Side-chain replacements in a nanobody against a mycobacterial HEAT repeat protein

The target is a HEAT repeat domain-containing protein from Mycobacteroides, possibly a single domain: MTELDHTRVGVDDDEYYTRLDFQPLEKAIPVQDAWLSLMFDTINSMTGAEARSLDDLQVGGSREAVPVLASYLYRIPSRNLQCGILSVLGKKQYRPDSVDALIKAYRDFAGAHDRGGTRMQWYISDAIDGPVSEKQIEEIFGLIDALPNKLDADFLLTAVARTKKQRERAVLLIKEVLESALANNDNPDDPAPVAAGIAVGAAGKLRDPRLYAPLKVMADTPNSWMRDRVKRALAQCEPKRESER

The starting nanobody, numbered sequentially along its chain, is the first template: EVQLQASGGGFVQPGGSLRLSCAASGYIYDIIIIGWFRQAPGKEREFVSAIEGSKSGITYYADSVKGRFTISRDNSKNTVYLQMNSLRAEDTATYYCAPSFTPGYYSRASEYDYWGQGTQVTVSS

The two are predicted to dock like this:
């Protein structure tokens, strides 16, 4: 009988999950190594691998490790180490199995924050982003639809922009996010929120003329750090001329 | 204490080039952004450039350095680089790198922590 519990109550208990992260590194390292060694021993026993570091799992490893990685994501009492495991789960050799685990974790870690106040869902969305199936894209749309503020969708936006079968849905979503980012930029001395940069990237991936207008507004806005990125996406979304048919 | 070690400073003539390095600890996985700041004597610490820890690695530049400086990351070494070209006298400063664990305000020094030693860059004719 497995002791895996992907639905544990209290994954959003930031006080518990950040205590180790706030320790001096000299005190934290032995505890981190102990937890990681348990995980590596389990993976190695199960798969015949010889993993000794998270780097080993990033450059090597196999999908057979996904159940163990997903289990330790919930068991390890450290947001820092959870981020390390998420980075591994995001690697292509663990897909598609890891994406299902990450979609579940996205829901389970709602309300969880790291030591700096970053939502754990930010890290999970980065891990999800990459090659995904159309079935998984449908589930990711569901995650985005459930958000109170779609500006918090982070890298889920780039994940759904990979769709082949739901391009209209993705285009309308990215258009909405771009327009919302424009409407909510109330600090002219700071650049547009990180969500704006992610949405611009997703727009460039989609290459749809309906995204041209909001990108043009952004291109005309004084924000020099984003200007080249927006110009690239704007060119990618340029409407076809009728005379060129 | 966790610190990012900045190195690669030196003495260079105007128009010259220099490459700074910022080495991250291999035990920290929750870094959102790594930023470069600089401070000239008698002045406040000033934003130079930043790079996100995400897979896309979005980069940011102060207007004063855009087009001359390039930030990049070597994932295999956990090292961030600042390539500085077309250096000017006003680029003379102590350069610092630091992690931020907070998204959104990449240009604010108050959002960065664990400031390490700086590295001196001197541009003089």
């Amino acid at each position: 009988m497995t002791e895996l519990d992907h639905t544990r109550v209290g994954v959003d208990d930031d006080e518990y999950y950040t205590r180790l992260d706030f320790q001096p590194l000299e005190k934290a390292i032995p505890v981190q190594d102990a937890w990681l060694s348990l995980m590596f021993d389990t993976i190695n026993s199960m798969t015949g691998a010889e993993a000794r570091s998270l780097d080993d799992l990033q450059v090597g490893g196999s999908r057979e490790a996904v159940p163990v990685l997903a289990s330790y994501l919930y068991r390890i009492p450290s947001r820092n180490l959870q981020c390390g495991i998420l980075s591994v789960l995001g690697k292509k050799q663990y897909r598609p199995d890891s994406v299902d685990a990450l979609i579940k974790a996205y829901r389970d870690f709602a309300g969880a924050h790291d030591r700096g106040g970053t939502r754990m869902q930010w890290y999970i969305s980065d891990a999800i982003d990459g090659p995904v199936s159309e079935k998984q894209i449908e589930e990711i749309f569901g995650l985005i639809d459930a958000l109170p503020n779609k500006l918090d969708a982070d890298f889920l936006l780039t994940a759904v922009a990979r769709t082949k079968k739901q391009r209209e849905r993705a285009v309308l979503l990215i258009k909405e996010v771009l327009e919302s980012a424009l409407a909510n930029n109330d600090n002219p001395d700071d650049p547009a929120p990180v969500a704006a940069g992610i949405a611009v990237g997703a727009a460039g991936k989609l290459r749809d003329p309906r995204l041209y207008a909001p990108l043009k507004v952004m291109a005309d806005t004084p924000n020099s750090w984003m200007r080249d990125r927006v110009k690239r996406a704007l060119a990618q979304c340029e409407p076809k001329r009728e005379s060129e048919r | 204490e966790v610190q990012l070690q900045a190195s690669g400073g030196g003495f260079v003539q105007p128009g010259g080039s220099l490459r700074l390095s910022c080495a991250a600890s291999g035990y920290i996985y929750d870094i959102i952004i790594i930023g470069w700041f600089r401070q000239a004597p008698g002045k406040e610490r000033e934003f130079v450039s930043a790079i996100e820890g995400s897979k896309s690695g979005i980069t940011y530049y102060a207007d004063s350095v855009k087009g001359r400086f390039t930030i990049s990351r070597d994932n295999s070494k956990n090292t961030v680089y600042l390539q500085m070209n077309s250096l000017r006298a006003e680029d003379t400063a102590t350069y610092y790198c630091a992690p931020s664990f907070t998204p959104g305000y990449y240009s604010r020094a108050s959002e960065y922590d664990y400031w390490g030693q700086g590295t001196q860059v001197t541009v003089s004719s």

Every structure and effect described here is a computational prediction, not a measurement.

1. Y29M/Y105N replaces two binder tyrosines: Y29 in CDR1, which lies against target L54, N80, L81, C83 and G84, and Y105 in CDR3, which rests on target D190. Computed binding goes down sharply, and no reliable pose emerges. Losing a broad ring from the CDR1 site is a plausible cause, although the two replacements are not separated.

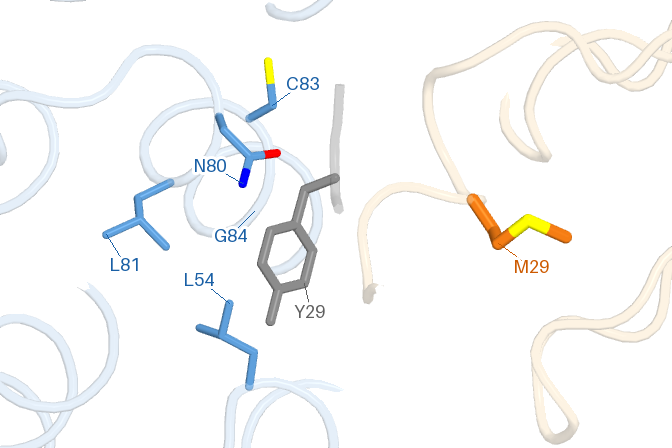
Y29M overlaid on the earlier pose near target L54, N80, L81, C83 and G84, with the old side chain gray, the new orange and the target blue. The close-ups each come from a single predicted structure, whose polar contacts are dashed; the description keeps to bonds found in a majority of the models.

2. I58F/T102R/P103T alters CDR2, where I58 touches target R229, and CDR3, where T102 grazes target G116 and T118 and P103 meets T118. Computed binding goes up, and this variant becomes the template. F58 stays on R229, R102 remains peripheral, and T103 reaches target W122 and V194. An aromatic face against arginine and the new CDR3 packing may both contribute.

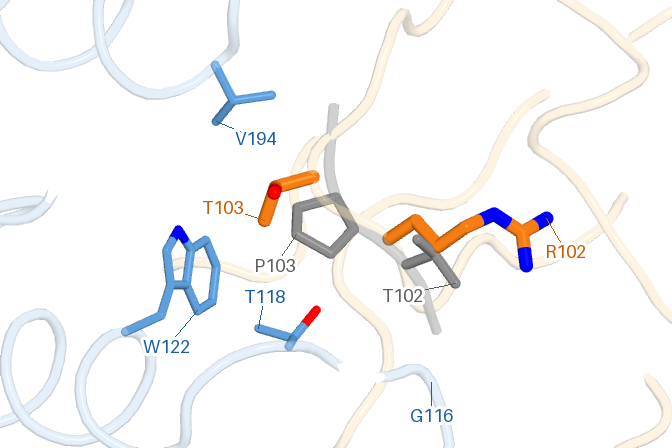
P103T and T102R beside target G116, T118, W122 and V194.

3. D30S/T103P removes a CDR1 aspartate that forms a salt bridge with target R115, despite lying near the acidic D21 and D114, and restores proline where T103 touches W122 and V194. The result is a drop in computed binding. S30 keeps the backbone hydrogen bonds to target N80 and Y123 but loses the bridge, while P103 retains only V194. Either loss could be responsible.

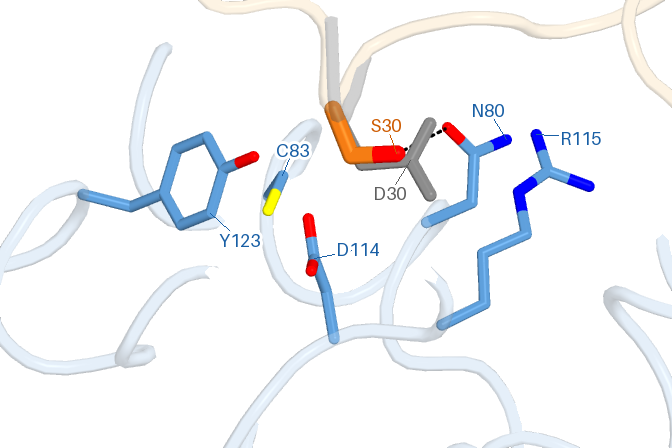
D30S among target N80, C83, D114, R115 and Y123.

4. D30S/E52Q neutralizes two binder acids, D30 paired with target R115 and CDR2 residue E52 paired with target R229. Computed binding goes down. Both salt bridges vanish, and Q52 settles against target W122. D30S is shared with the previous variant, which suggests that losing the aspartate carries a cost.

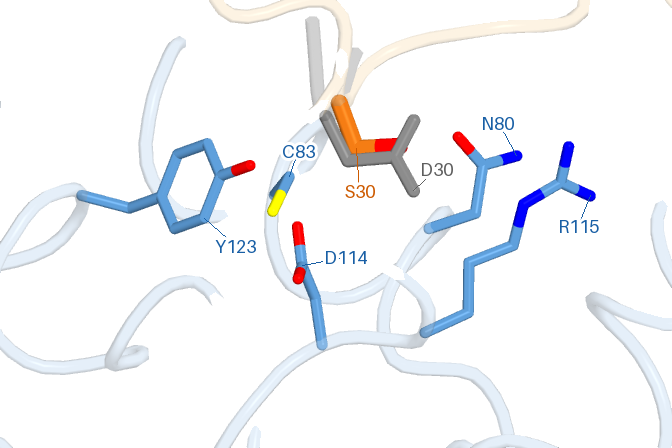
D30S with target N80, C83, D114, R115 and Y123.

5. D30S/G53F/T103P repeats the replacements of variant 3 and adds a ring at G53, a CDR2 residue without stable target contact. Computed binding is essentially unchanged, and the template stays. Since variant 3 lost ground, F53 appears to compensate. It only brushes target W122 and D126, so its effect may be indirect, perhaps through loop shape.

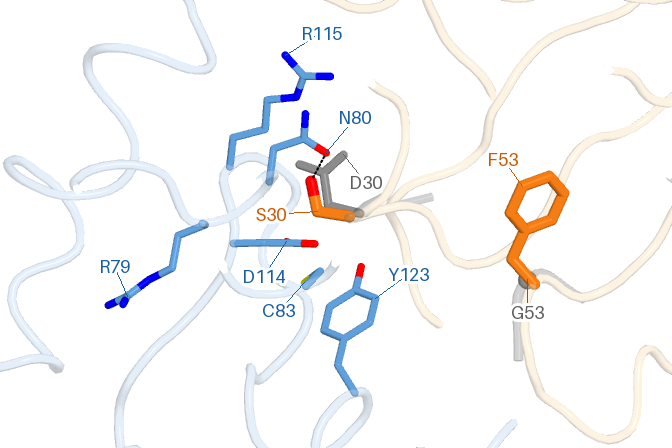
D30S and G53F with target R79, N80, C83, D114, R115 and Y123.

6. Y27L/S54D/F58Y changes CDR1 residue Y27, which contacts target Q32, D33, L36 and L81, along with S54, on target W122 and F155, and F58, on R229. A large fall in computed binding follows. L27 keeps only a backbone hydrogen bond to N80, D54 brings negative charge close to target D126, and Y58 still meets R229. Lost packing and charge repulsion are both credible explanations.

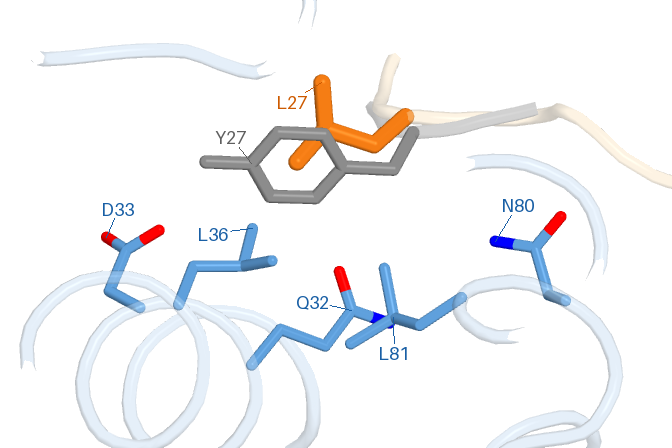
Y27L near target Q32, D33, L36, N80 and L81.

7. Y105L/S107Y acts on CDR3, where Y105 lies on target D190 and hydrogen-bonds to its backbone, and S107 has no lasting contact. Computed binding holds about level, so neither replacement is kept. L105 touches D190 and target W225, and Y107 also reaches W225. The added packing may offset the lost hydrogen bond, or this edge may simply be tolerant.

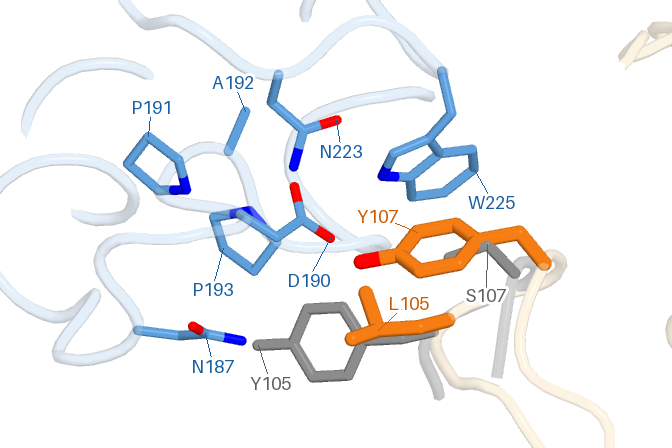
Y105L and S107Y near target D190, P191 and W225.

8. Y29K/K55G/S107D replaces the Y29 ring beside target C83 and G84, the non-contacting S107, and CDR2 residue K55, which hydrogen-bonds to the backbone of target D126, A127 and D129. Computed binding goes down steeply, leaving no trustworthy pose. Lysine probably suits the largely nonpolar Y29 site poorly, and glycine has no side chain to reach backbone carbonyls. The individual costs are unresolved.

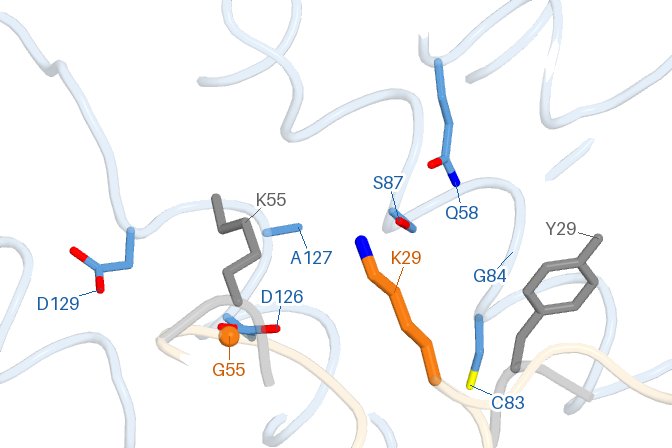
Y29K and K55G overlaid on the earlier pose, near target C83, G84, D126, A127 and D129.

9. Y29W/D30S enlarges the ring that sits against target L54, L81 and their neighbours, and removes the partner of target R115. Computed binding drops heavily. W29 gains target Q58 but loses L81, and S30 forms no salt bridge. Other D30S variants fare less badly, so the site probably favors the particular shape of tyrosine over aromatic bulk alone.

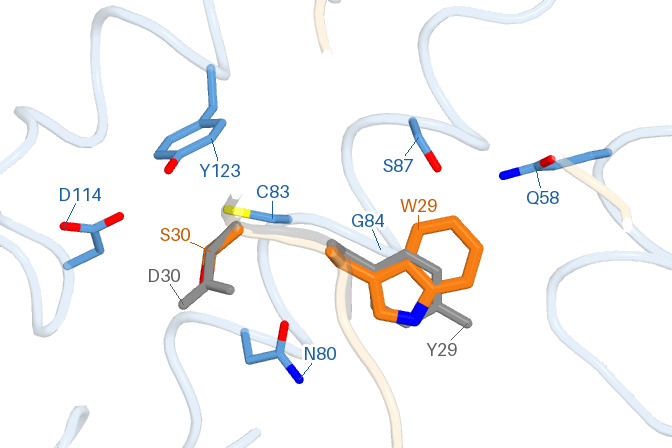
Y29W and D30S near target Q58, N80, C83, G84 and Y123.

10. F58I/T103P/Y105R reverts F58, on target R229, and T103, on W122 and V194, and replaces the tyrosine on D190. Here computed binding goes down. I58 still touches R229, P103 merely skims T118, and R105 lies against D190 without forming a salt bridge. Undoing two replacements from variant 2 may be enough to explain the decline.

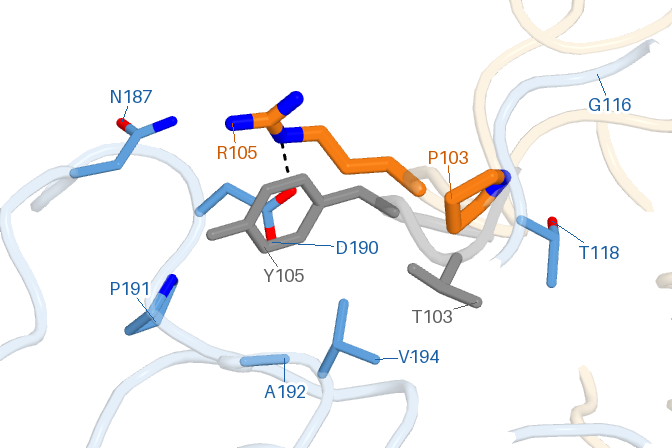
Y105R and T103P near target T118, D190, P191 and V194.

11. G26L/Y27F/F58D changes G26, in faint contact with target L25 and I29, removes the Y27 hydroxyl near target D33, and puts an acid where F58 meets R229. Computed binding falls a long way. L26 packs against L25 and D58 forms a salt bridge with R229, but F27 loses the tyrosine's packing and its hydrogen bond to D33, and binder Y29 leaves L81. A disturbed CDR1 or the missing F58 ring may outweigh the new contacts.

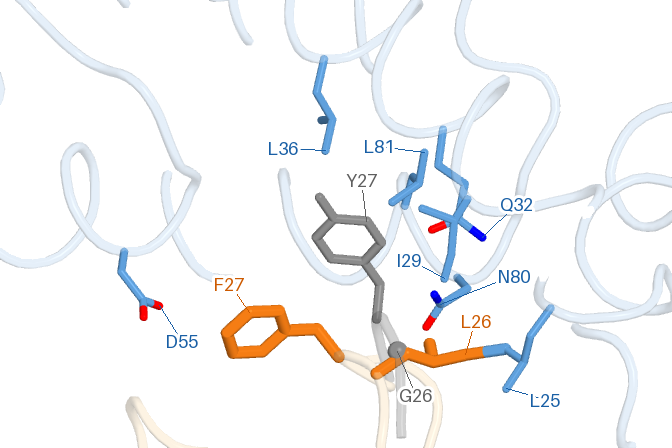
Y27F and G26L near target L25, I29, Q32, L36 and L81.

12. E52Q/G53F combines two neighbouring CDR2 replacements, at the glutamate paired with target R229 and the glycine that has no steady partner. Computed binding goes up, making this the new template. Q52 trades the salt bridge for packing on W122, while F53 only grazes W122 and D126. Binder D30 gains target Y123 and K55 gains a hydrogen bond to the backbone of target G90, although Y27 leaves D33 and L36. Together with variants 4 and 5, this suggests that F53 helps, perhaps by reseating the loop.

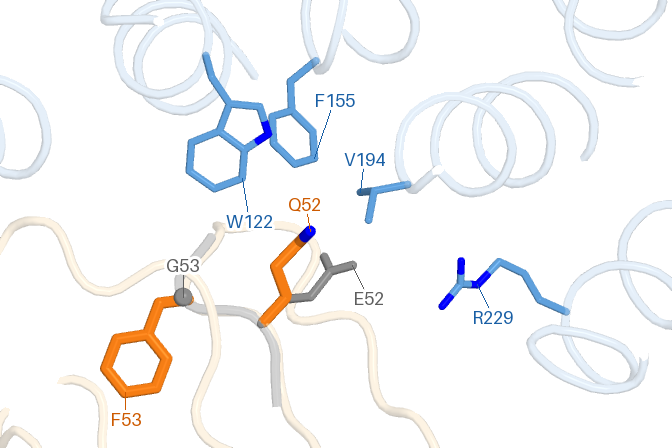
E52Q and G53F with target W122, F155, V194 and R229.

13. S54T/T59G/R108K modifies S54, on target F155, and two marginal residues, T59 near target R229 and CDR3 residue R108 near target N187. Although two replacements are conservative, computed binding goes down sharply. T54 adds W122 and D126, G59 has no stable contact, K108 pairs with target D189, and binder Q52 leaves W122. These contacts do not explain so large a loss; crowding at position 54 or a loosened strand at 59 is possible.

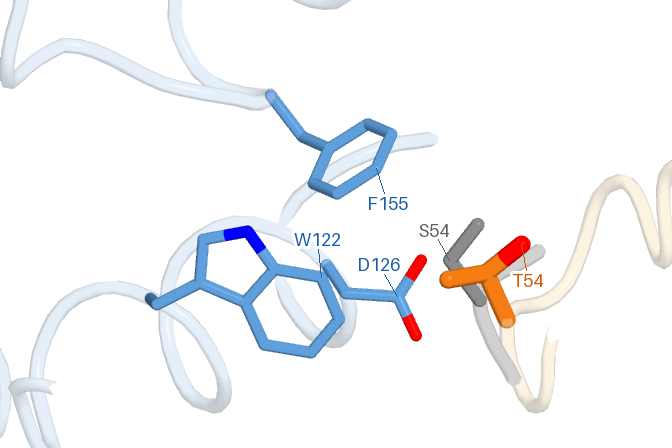
S54T beside target W122, D126 and F155.

14. F58L/F101T/Y106N removes three binder rings: F58, now spanning target F155, I198 and R229; F101, whose backbone hydrogen-bonds to T118; and Y106, on W225. Computed binding declines. L58 retains only R229, T101 loses the hydrogen bond, and N106 scarcely reaches W225. The smaller side chains probably cover too little surface, though no single one can be blamed.

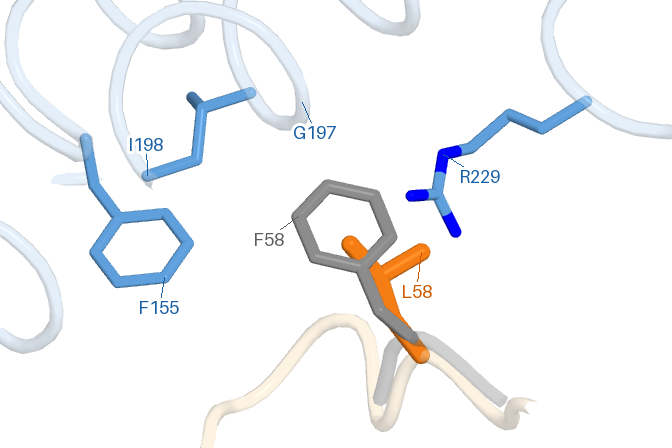
F58L near target F155, G197, I198 and R229.

15. I32V/R102D/T103P shortens binder I32, which sits on target T118, W122 and Y123, reverses the charge of the peripheral R102, and replaces T103 on W122. Again computed binding goes down. V32 keeps all three partners, D102 has no steady contact, and P103 only skirts W122 and V194. Looser packing around W122 is a likely contributor.

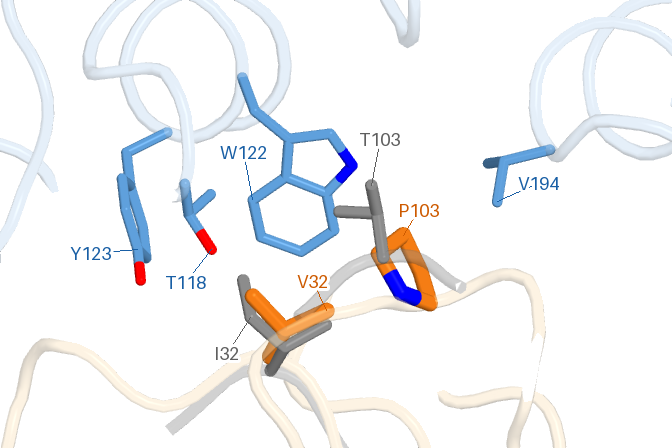
I32V and T103P with target T118, W122, Y123 and V194.

16. Y27K/K55R replaces Y27, now against target L25, A28 and N80, and K55, which hydrogen-bonds to the backbone of target G90, A127 and D129. Computed binding goes down greatly, and no dependable pose is found. Arginine preserves the charge, but its broad, flat end may not fit where a compact amine does. Losing the Y27 ring could matter as much.

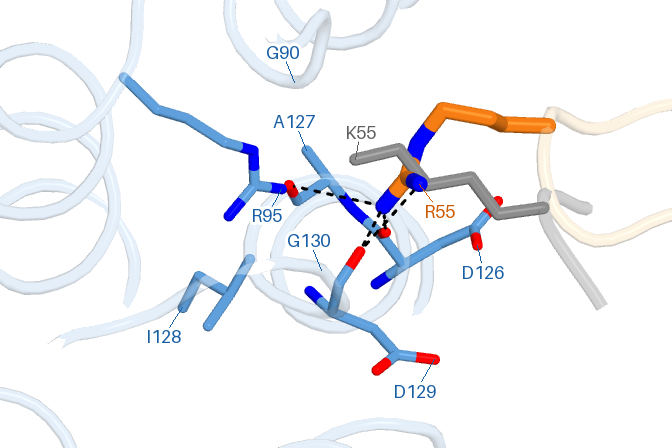
K55R near target G90, R95, D126, A127 and D129.

17. S54N/K55Q places amides at S54, beside target F155, and at K55, among the backbone groups of G90, A127 and D129. The loss in computed binding is large, with no convincing pose. Glutamine is shorter than lysine and uncharged, and asparagine may crowd a site suited to serine, so either could unseat CDR2.

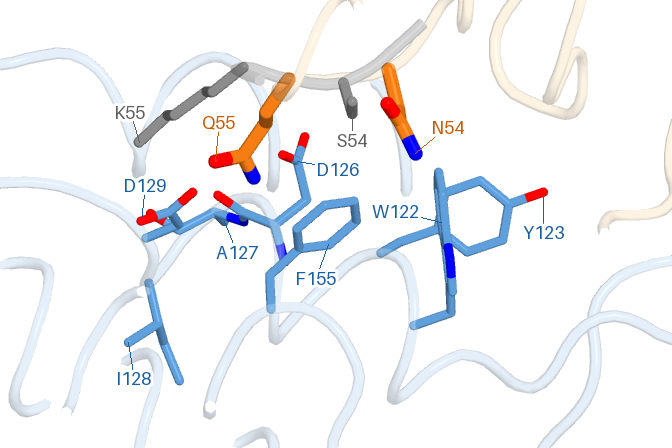
K55Q and S54N overlaid on the earlier pose, near target W122, D126, A127, D129 and F155.

The best design is variant 12, which carries E52Q/G53F/I58F/T102R/P103T. Its computed binding is far above that of the starting nanobody, and its interface is confidently predicted.

Its sequence is: EVQLQASGGGFVQPGGSLRLSCAASGYIYDIIIIGWFRQAPGKEREFVSAIQFSKSGFTYYADSVKGRFTISRDNSKNTVYLQMNSLRAEDTATYYCAPSFRTGYYSRASEYDYWGQGTQVTVSS

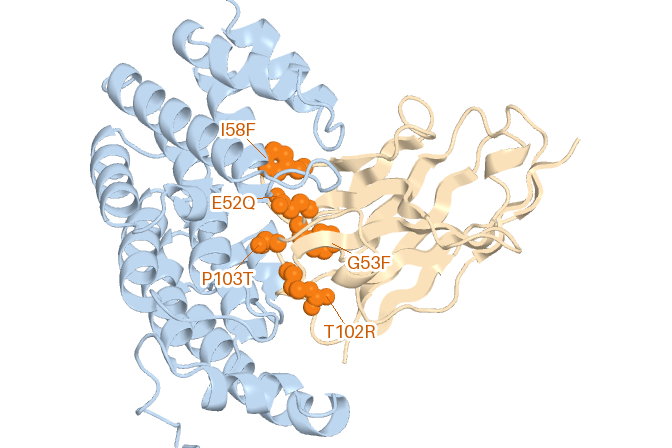
The final complex, with the target pale blue, the binder pale orange and side chains that differ from the start as orange spheres.

The predictions favor a binder anchored through both CDR1 and CDR2. In CDR1, they favor tyrosine at 29 against target L54 and N80 to G84, tyrosine at 27 on the adjacent helical surface, aspartate at 30 for target R115, and isoleucine at 32 over T118, W122 and Y123. In CDR2, they favor a small serine at 54 beside F155, lysine at 55 to hydrogen-bond with the target backbone, and phenylalanine at 58 across F155, I198 and R229. Binder Q52 and T103 pack around W122, apparently helped by F53, while Y60 and Y106 cover W225. Positions 105 and 107 seem more tolerant.

Every variant that replaces Y27, Y29, S54 or K55 loses heavily in computed binding, even with similar chemistry, although each also carries other replacements. The predictions therefore argue against altering these four, placing an acid near target D126 or restoring proline at 103, and they give little reason to pursue new salt bridges at the expense of close packing.